# Tuning a nanobody against ribosomal protein bL28

The target is bL28, a protein of the large ribosomal subunit, from Zymomonas mobilis subsp. mobilis. The site combines exposed strands with neighbouring helices and a loop, and the binder is a 126-residue nanobody.

Target sequence: MSRICELTGKGRQVGNNVSHANNRTKRTFLPNLQNVTLISDALGKGVTLRVSTHGLRSVEHVGGLDNWLLKTKNEKLSTRALKVKREVAKKLAAA

Starting design: EVQLLESGGGEVQPGGSLRLSCAASGFSISDYYMSWYRQAPGKQREWVSTINDRGSTYYAESVKGRFTISRDNAKNTLYLQMSSLRAEDTAVYYCAAIDARRANNYVLGEKDYDYWGQGTLVTVKP

This is the structural model for those sequences.
């Protein structure tokens, strides 16, 4: 079970990297993640992702998943979100 | 007083078809986003499909091209036409409704739904 936002890729897995050994306070507080279905009108499908509250608000603020993906730099997207972005861009280019 | 009642489940051979129905009472489905979810034994409930109040339809990738969601407002009934069924489609299928005024056009959380049905079992024989 991943504790990473599947929209932005933000978050750290428990037990990552030993170099954080002196950060003794972070293990008990993780980003609030919820399983939600994000609708792509361009693709006519939904993608069910585990998403942080911040990620959800960002998508809602710009008016949906397609708009958010197209405005967001590829480096700021999770692997799953980047795949969806590429599909959306391809669909719109063929129109 | 609101009810969602699923029916049409049963056993089917691989490659077969079934049509699920969800009869609504106590509200008009025309003002709602209507969705199907399913839960396979030992797994979490997963989203399958949604039809919004304006007739736009959306599908999970795993079922797109094989399942068709529709509604009949005159009968206040939601449908799921399933074809090319596979063993991994075996699950209890649930119908759910969220008020269109509260629904996010782009984000559907399982906790946001106002009403849930009791489920109907679909078994695809191995």
């Amino acid at each position: 079970m991943s504790r990473i936002c599947e929209l932005t890729g933000k978050g750290r897995q428990v037990g990552n990297n030993v170099s954080h050994a002196n950060n003794r306070t972070k293990r008990t507080f993780l980003p609030n993640l919820q399983n939600v279905t994000l609708i792509s009108d361009a693709l006519g499908k939904g993608v069910t992702l585990r998403v942080s509250t911040h990620g959800l608000r960002s998508v809602e603020h710009v008016g949906g998943l397609d708009n958010w993906l197209l405005k967001t730099k590829n480096e700021k997207l999770s692997t799953r979100a980047l795949k969806v972005k590429r599909e959306v861009a391809k669909k719109l280019a063929a129109a | 007083e609101v009810q969602l009642l699923e029916s049409g489940g049963g056993e089917v051979q691989p490659g077969g078809s079934l049509r699920l129905s969800c009869a609504a009472s106590g509200f008009s489905i025309s003002d709602y986003y209507m969705s199907w979810y399913r839960q396979a034994p030992g797994k979490q409930r997963e989203w399958v499909s949604t039809i919004n109040d304006r007739g736009s339809t959306y599908y999970a990738e795993s079922v797109k091209g094989r399942f068709t969601i529709s509604r009949d407002n005159a009968k206040n009934t939601l449908y799921l036409q399933m074809s090319s069924l596979r063993a991994e489609d075996t699950a209890v299928y649930y119908c759910a409704a969220i008020d269109a005024r509260r629904a996010n056009n782009y984000v559907l959380g399982e906790k946001d739904y106002d009403y849930w049905g009791q489920g109907t079992l679909v078994t695809v024989k191995p």

Structures and outcomes alike are computed rather than measured, so every verdict on binding is a prediction drawn from a modelled interface. Numbering runs sequentially along each chain and follows no antibody scheme.

At the start, the binder's CDR3 loop lies along a target strand, with Tyr106 and Leu108 forming backbone hydrogen bonds to target Ile39 and Thr37, respectively. In CDR2, Tyr58 rests against target Ile39, Asp41, Gly44 and Lys45, while Tyr59 pairs its backbone with target Gly46. The binder's framework contributes Trp47, Glu61 and Lys64. Each mutant is built from and compared with the best sequence so far, called the working design.

## 1. Val107Leu

For the Val107Leu mutant, predicted binding to the target deteriorates. Val107, in CDR3, fits against target Val36 and Leu38. Leucine is also hydrophobic but branches farther from the backbone, which may suit this patch less well. The mutant has no reliable pose to confirm that, and valine stays.

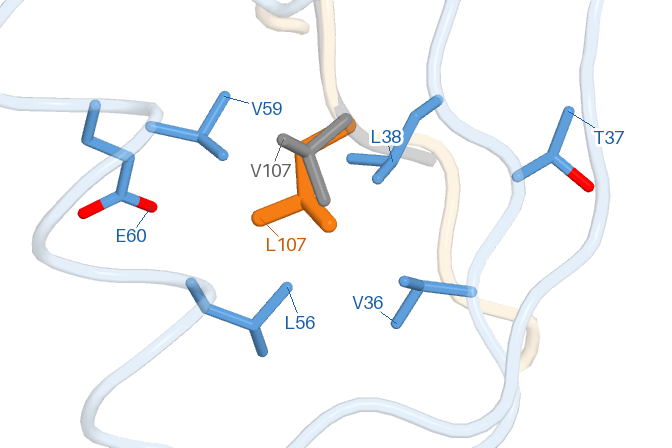
Val107Leu, with the old side chain in gray, the new one in orange and target residues, including Val36, Leu38 and Leu56, in blue. Here and below, any dashes link polar atoms that lie close in one sampled model; the text follows the consensus of the predictions, so the two can differ.

## 2. Tyr106Val and Leu108Gln

Carrying Tyr106Val and Leu108Gln, the binder is predicted to bind far more weakly than the working design. Both positions pair with the target strand, and their original side chains cover target Gly63, Gly64 and Ile39. Valine offers less surface, and glutamine brings a polar amide to a hydrophobic contact. With the new placement uncertain, their effects cannot be separated, and neither is kept.

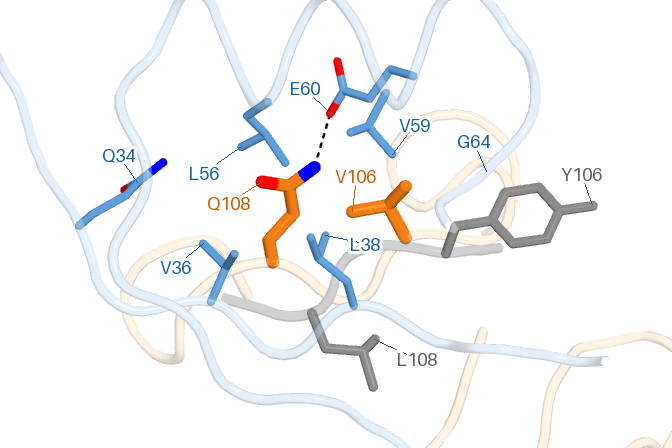
Tyr106Val and Leu108Gln, shown with target residues including Val36, Leu38, Glu60 and Gly64.

## 3. Tyr58Leu, Tyr106Asn and Gly109Met

Assessed with Tyr58Leu, Tyr106Asn and Gly109Met, the binder falls far short of the working design in predicted binding. Two aromatic rings disappear, and leucine cannot replace the hydrogen bond from Tyr58 to target Asp41. Methionine adds bulk in CDR3, where Gly109 only grazes target Asn35 and Val36. No dependable complex emerges to show which change matters, and all three are dropped.

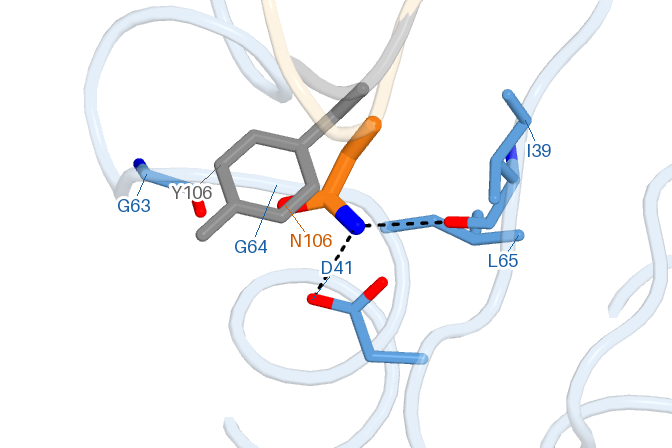
Tyr106Asn, shown with target Ile39, Asp41, Gly63, Gly64 and Leu65.

## 4. Asn104Ile, Val107Ala and Leu108Met

With Asn104Ile, Val107Ala and Leu108Met, all in CDR3, computed binding deteriorates relative to the working design. Isoleucine lacks the amide of Asn104, which hydrogen-bonds to target Glu60. Alanine offers less to target Val36 and Leu38, and methionine changes the shape presented to target Ile39. Any of these could contribute, but the mutant cannot be placed with confidence. The working design stands.

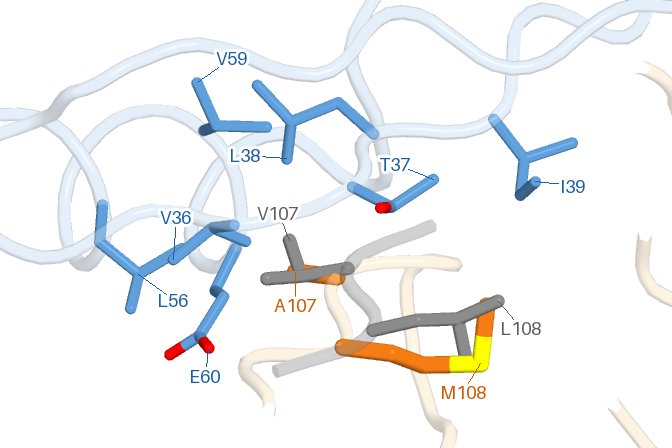
Val107Ala and Leu108Met, shown with target residues including Val36, Thr37, Leu38 and Ile39.

## 5. Leu108Met

Swapped into the working design alone, Leu108Met impairs predicted binding. Leu108 bonds to the backbone of target Thr37 and leans on target Ile39. Methionine has the same backbone groups, so its more flexible, unbranched side chain may support that arrangement less well. The new contacts are unresolved, and leucine stays.

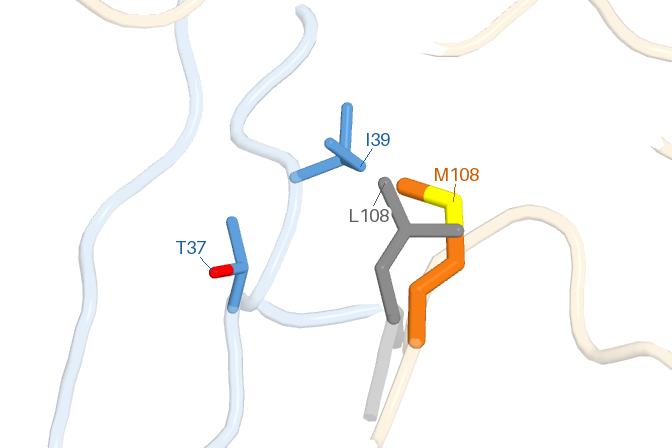
Leu108Met beside target Thr37 and Ile39.

## 6. Tyr58Phe, Tyr106Phe and Leu108Thr

Together, Tyr58Phe, Tyr106Phe and Leu108Thr greatly weaken modelled binding. Both tyrosines keep their rings but lose their hydroxyls, which at position 58 probably costs the hydrogen bond to target Asp41. Threonine is a smaller, more polar neighbour for target Ile39. Without a trustworthy pose or separate mutants, the loss belongs to the set, which is discarded.

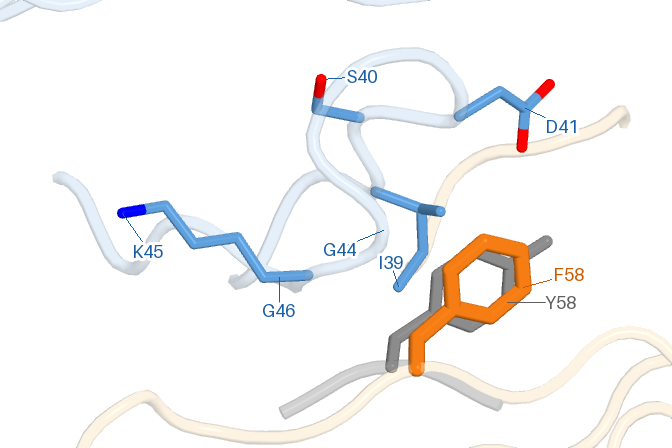
Tyr58Phe, shown with target residues including Ile39, Asp41, Gly44 and Lys45.

## 7. Gly109Arg

For the Gly109Arg mutant, predicted binding improves greatly. Glycine, having no side chain, hardly reaches target Asn35 and Val36. Arginine lies against target Val36 and forms a salt bridge with target Glu60, while binder Leu108 gains packing against target Thr37.

The likely benefit is that one long side chain supplies both a hydrocarbon stem for the hydrophobic strand residue and a positive tip for the acidic helix residue. Gly109Arg enters the working design.

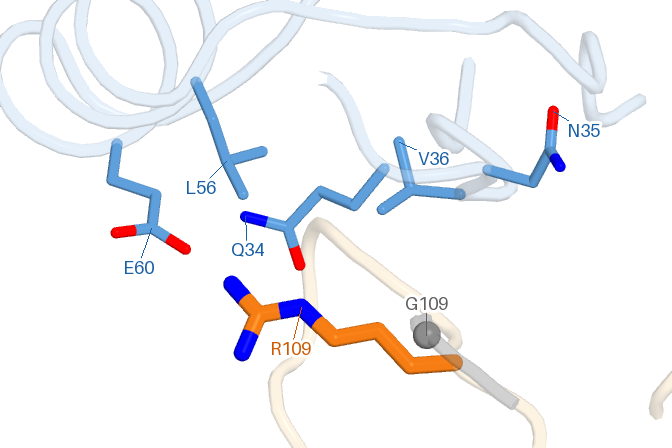
Gly109Arg, shown with target Gln34, Asn35, Val36, Leu56 and Glu60.

## 8. Val107Leu alongside Arg109

Carrying Val107Leu, the binder is expected to bind less well than the new working design. Valine now touches target Leu56 as well as Val36 and Leu38. Leucine keeps the two strand contacts but loses Leu56, although binder Trp47 picks up target Ile39. Since the larger residue engages less of the patch, shape seems a likelier problem than size. Valine is retained.

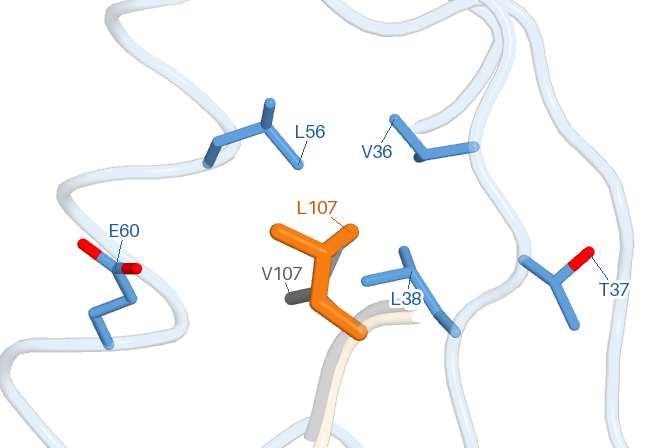
Val107Leu, shown with target Val36, Thr37, Leu38, Leu56 and Glu60.

## 9. Thr57Ile, Val107Tyr and Lys111Glu

Assessed with Thr57Ile, Val107Tyr and Lys111Glu, the binder outperforms the working design in predicted binding. Tyr107 keeps valine's contacts with target Val36, Leu38 and Leu56, and adds packing and a hydrogen bond with target Glu60. A ring tipped with a hydroxyl plausibly suits a hydrophobic patch with an acidic rim. Positions 57 in CDR2 and 111 in CDR3 only brush target Gly44 and Gln34, respectively, before and after.

Elsewhere, binder Lys64 gains hydrogen bonds to the target backbone at Leu43 and Gly44, and binder Tyr106 meets target Glu60. In exchange, binder Arg109 loses its salt bridge and Leu108 its packing against target Thr37. The contacts point toward Tyr107, but no mutant isolates it. All three mutations are carried forward.

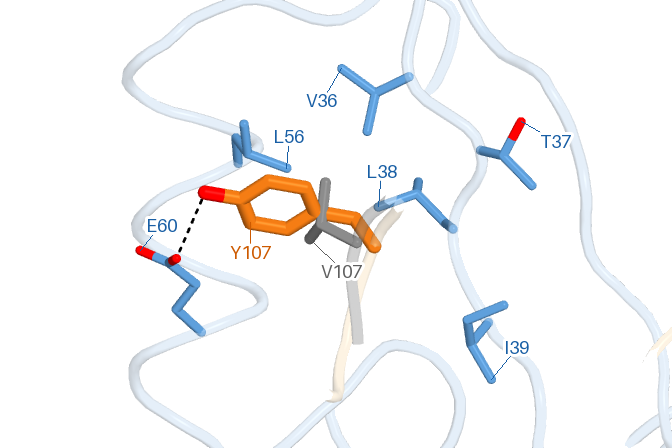
Val107Tyr, shown with target residues including Val36, Leu38, Leu56 and Glu60.

## 10. Tyr58Glu, Asn105Val and Tyr106Thr

With Tyr58Glu, Asn105Val and Tyr106Thr, computed binding deteriorates sharply relative to the working design. Glu58 still touches target Ile39 and Lys45 and hydrogen-bonds to the latter's backbone. It loses target Gly44 and Asp41, whose negative charge may repel it, and binder Tyr59 loses its backbone bond to target Gly44.

In CDR3, Thr106 keeps the strand pairing and target Gly64 but gives up target Glu60 and Gly63. Position 105 remains peripheral. None of these mutations is adopted.

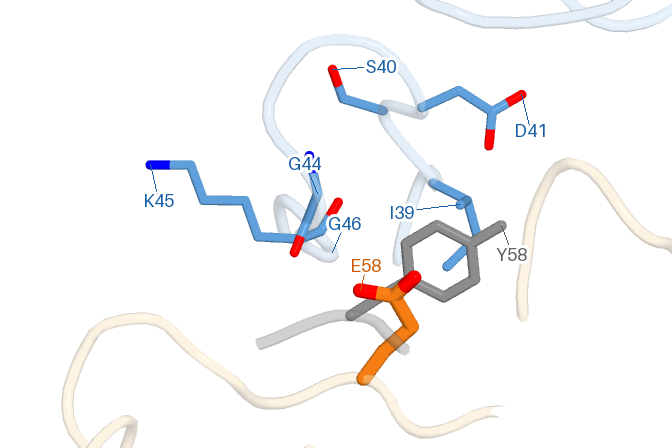
Tyr58Glu, shown with target residues including Ile39, Asp41, Gly44 and Lys45.

## 11. Tyr58Ala

Swapped into the working design, Tyr58Ala severely impairs predicted binding. Alanine reaches only target Lys45, abandoning Ile39, Gly44 and Asp41, hydrogen bond included. Binder Tyr59 again loses its bond to target Gly44. Binder Glu61 no longer sits near the like charge of target Glu87, but any relief is insufficient.

This single mutation isolates the importance of Tyr58, which appears both to cover the target surface and to steady the adjacent backbone pairing. Tyrosine stays.

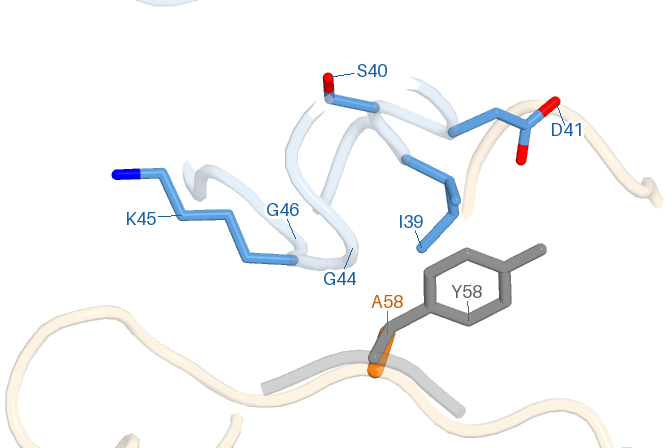
Tyr58Ala, shown with the target segment from Ile39 to Gly46.

## 12. Tyr58Gln and Leu108Tyr

Tyr58Gln and Leu108Tyr together weaken modelled binding. Gln58 retains only target Ile39, and the bonds from binder Tyr59 to target Gly44 and from binder Lys64 to target Leu43 disappear. Tyr108 preserves the backbone bond to target Thr37 and, like binder Trp47, gains contact with target Ile39. Binder Arg109 also settles against target Gln34 and Leu56. These additions may partly offset the losses around CDR2, but the pair is set aside.

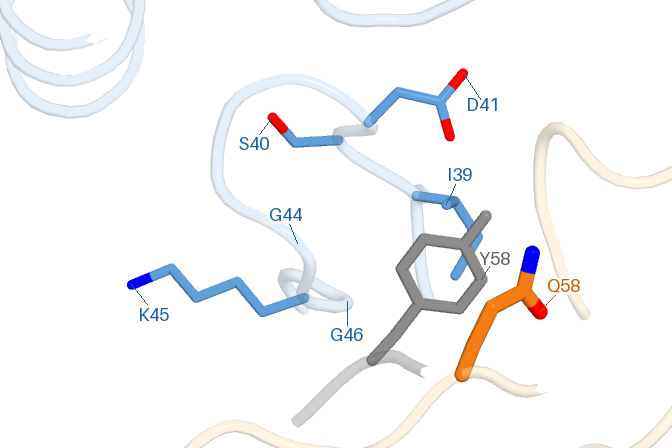
Tyr58Gln, shown with target residues including Ile39, Asp41 and Lys45.

## 13. Tyr106Val

For the Tyr106Val mutant, predicted binding is essentially unchanged. Valine keeps the backbone bond to target Ile39 and still touches target Glu60 and Gly64, though not Gly63. Binder Asn104 loses its hydrogen bond to target Glu60, and binder Tyr107 its contact with target Val36. In this background, the backbone at position 106 seems to matter more than the ring. With no clear gain, the working design keeps tyrosine.

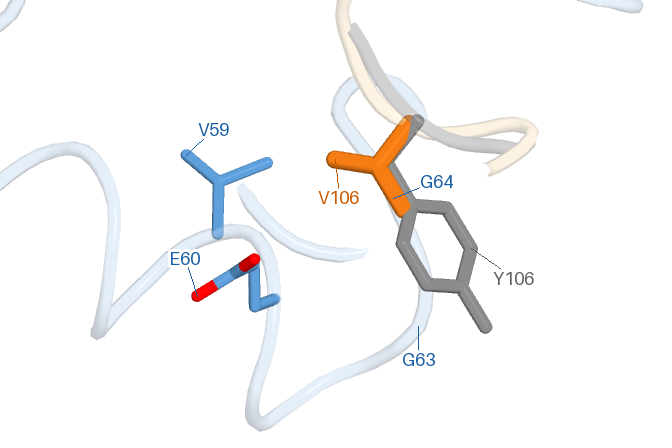
Tyr106Val, shown with target Val59, Glu60, Gly63 and Gly64.

## 14. Asn104Ser and Asn105Arg

Carrying Asn104Ser and Asn105Arg, the binder is predicted to bind better than the working design. Ser104 gives up the hydrogen bond to target Glu60 and finds no lasting partner, while Arg105, like the asparagine before it, only skims target Ile39. The contacts do not explain the improvement. Both CDR3 mutations join the working design.

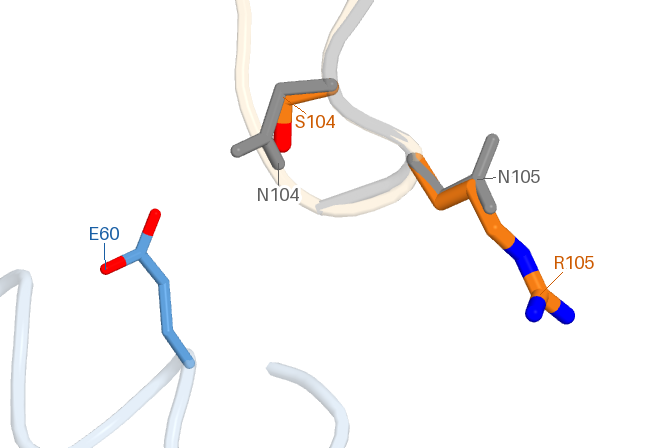
Asn104Ser and Asn105Arg, shown with target Glu60.

## 15. Arg109Lys

Assessed with Arg109Lys, the binder performs much like the working design in predicted binding. By now Arg109 lies against target Val36 and hydrogen-bonds to target Gln34. Lysine keeps the packing without that bond, suggesting that a long, positively charged side chain serves here whatever its exact tip. Arginine remains.

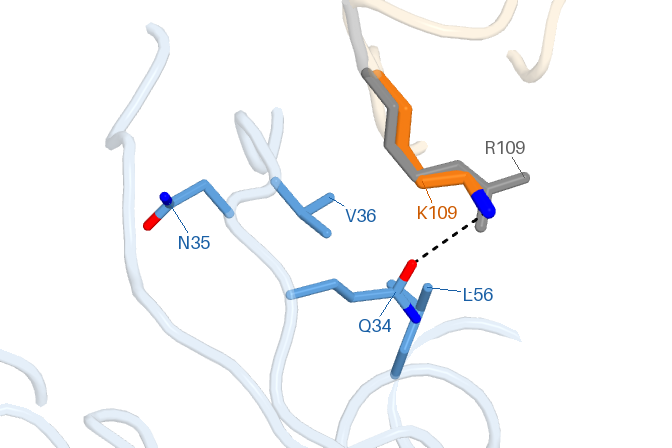
Arg109Lys, shown with target Gln34, Asn35, Val36 and Leu56.

## 16. Tyr106Leu

With Tyr106Leu, computed binding stays about level with the working design. Leucine reproduces the backbone bond to target Ile39 and the packing against target Glu60, Gly63 and Gly64, although binder Leu108 slips away from target Ile39. The aromatic ring again appears dispensable, but the mutation brings no advantage and is not kept.

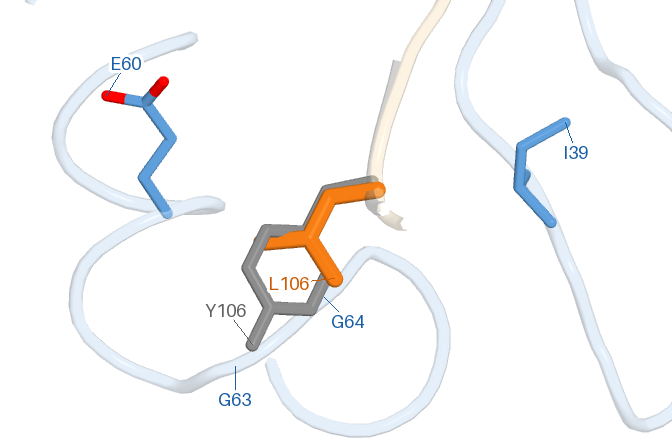
Tyr106Leu, shown with target Ile39, Glu60, Gly63 and Gly64.

## The final design

The best design overall is mutant 14, which differs from the start by Thr57Ile, Asn104Ser, Asn105Arg, Val107Tyr, Gly109Arg and Lys111Glu. It is predicted to bind far better than the starting design, and its interface is modelled with confidence.

Final sequence: EVQLLESGGGEVQPGGSLRLSCAASGFSISDYYMSWYRQAPGKQREWVSTINDRGSIYYAESVKGRFTISRDNAKNTLYLQMSSLRAEDTAVYYCAAIDARRASRYYLREEDYDYWGQGTLVTVKP

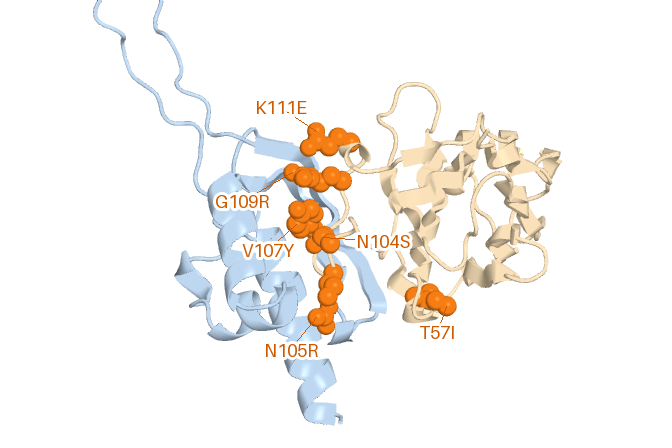
The whole final complex, with the target in pale blue, the binder in pale orange and the side chains that differ from the start as orange spheres.

## What this target wants from a binder

The predictions favor a binder that pairs with the target's backbone in two places: CDR3 positions 106 and 108 with target Ile39 and Thr37, and CDR2 Tyr59 with target Gly44 and Gly46. Among side chains, the clearest preferences are tyrosine at binder position 58, covering the surface and bonding to target Asp41, and a long, positive residue at 109, arginine or lysine, against target Val36.

At binder position 107, tyrosine spans target Val36, Leu38, Leu56 and Glu60, although its predicted benefit is seen only alongside Ile57 and Glu111. Leucine is the best-supported choice at 108, while 106 accepts tyrosine, valine or leucine in the later designs. Ser104 and Arg105 are favored as a pair, for reasons the contacts leave open.

On the binder, the predictions argue against shrinking Tyr58 to alanine, leaving glycine at 109, or placing leucine at 107 or methionine at 108. Other replacements at 58 and 108 also call for caution, since every combination containing one is predicted to bind more weakly.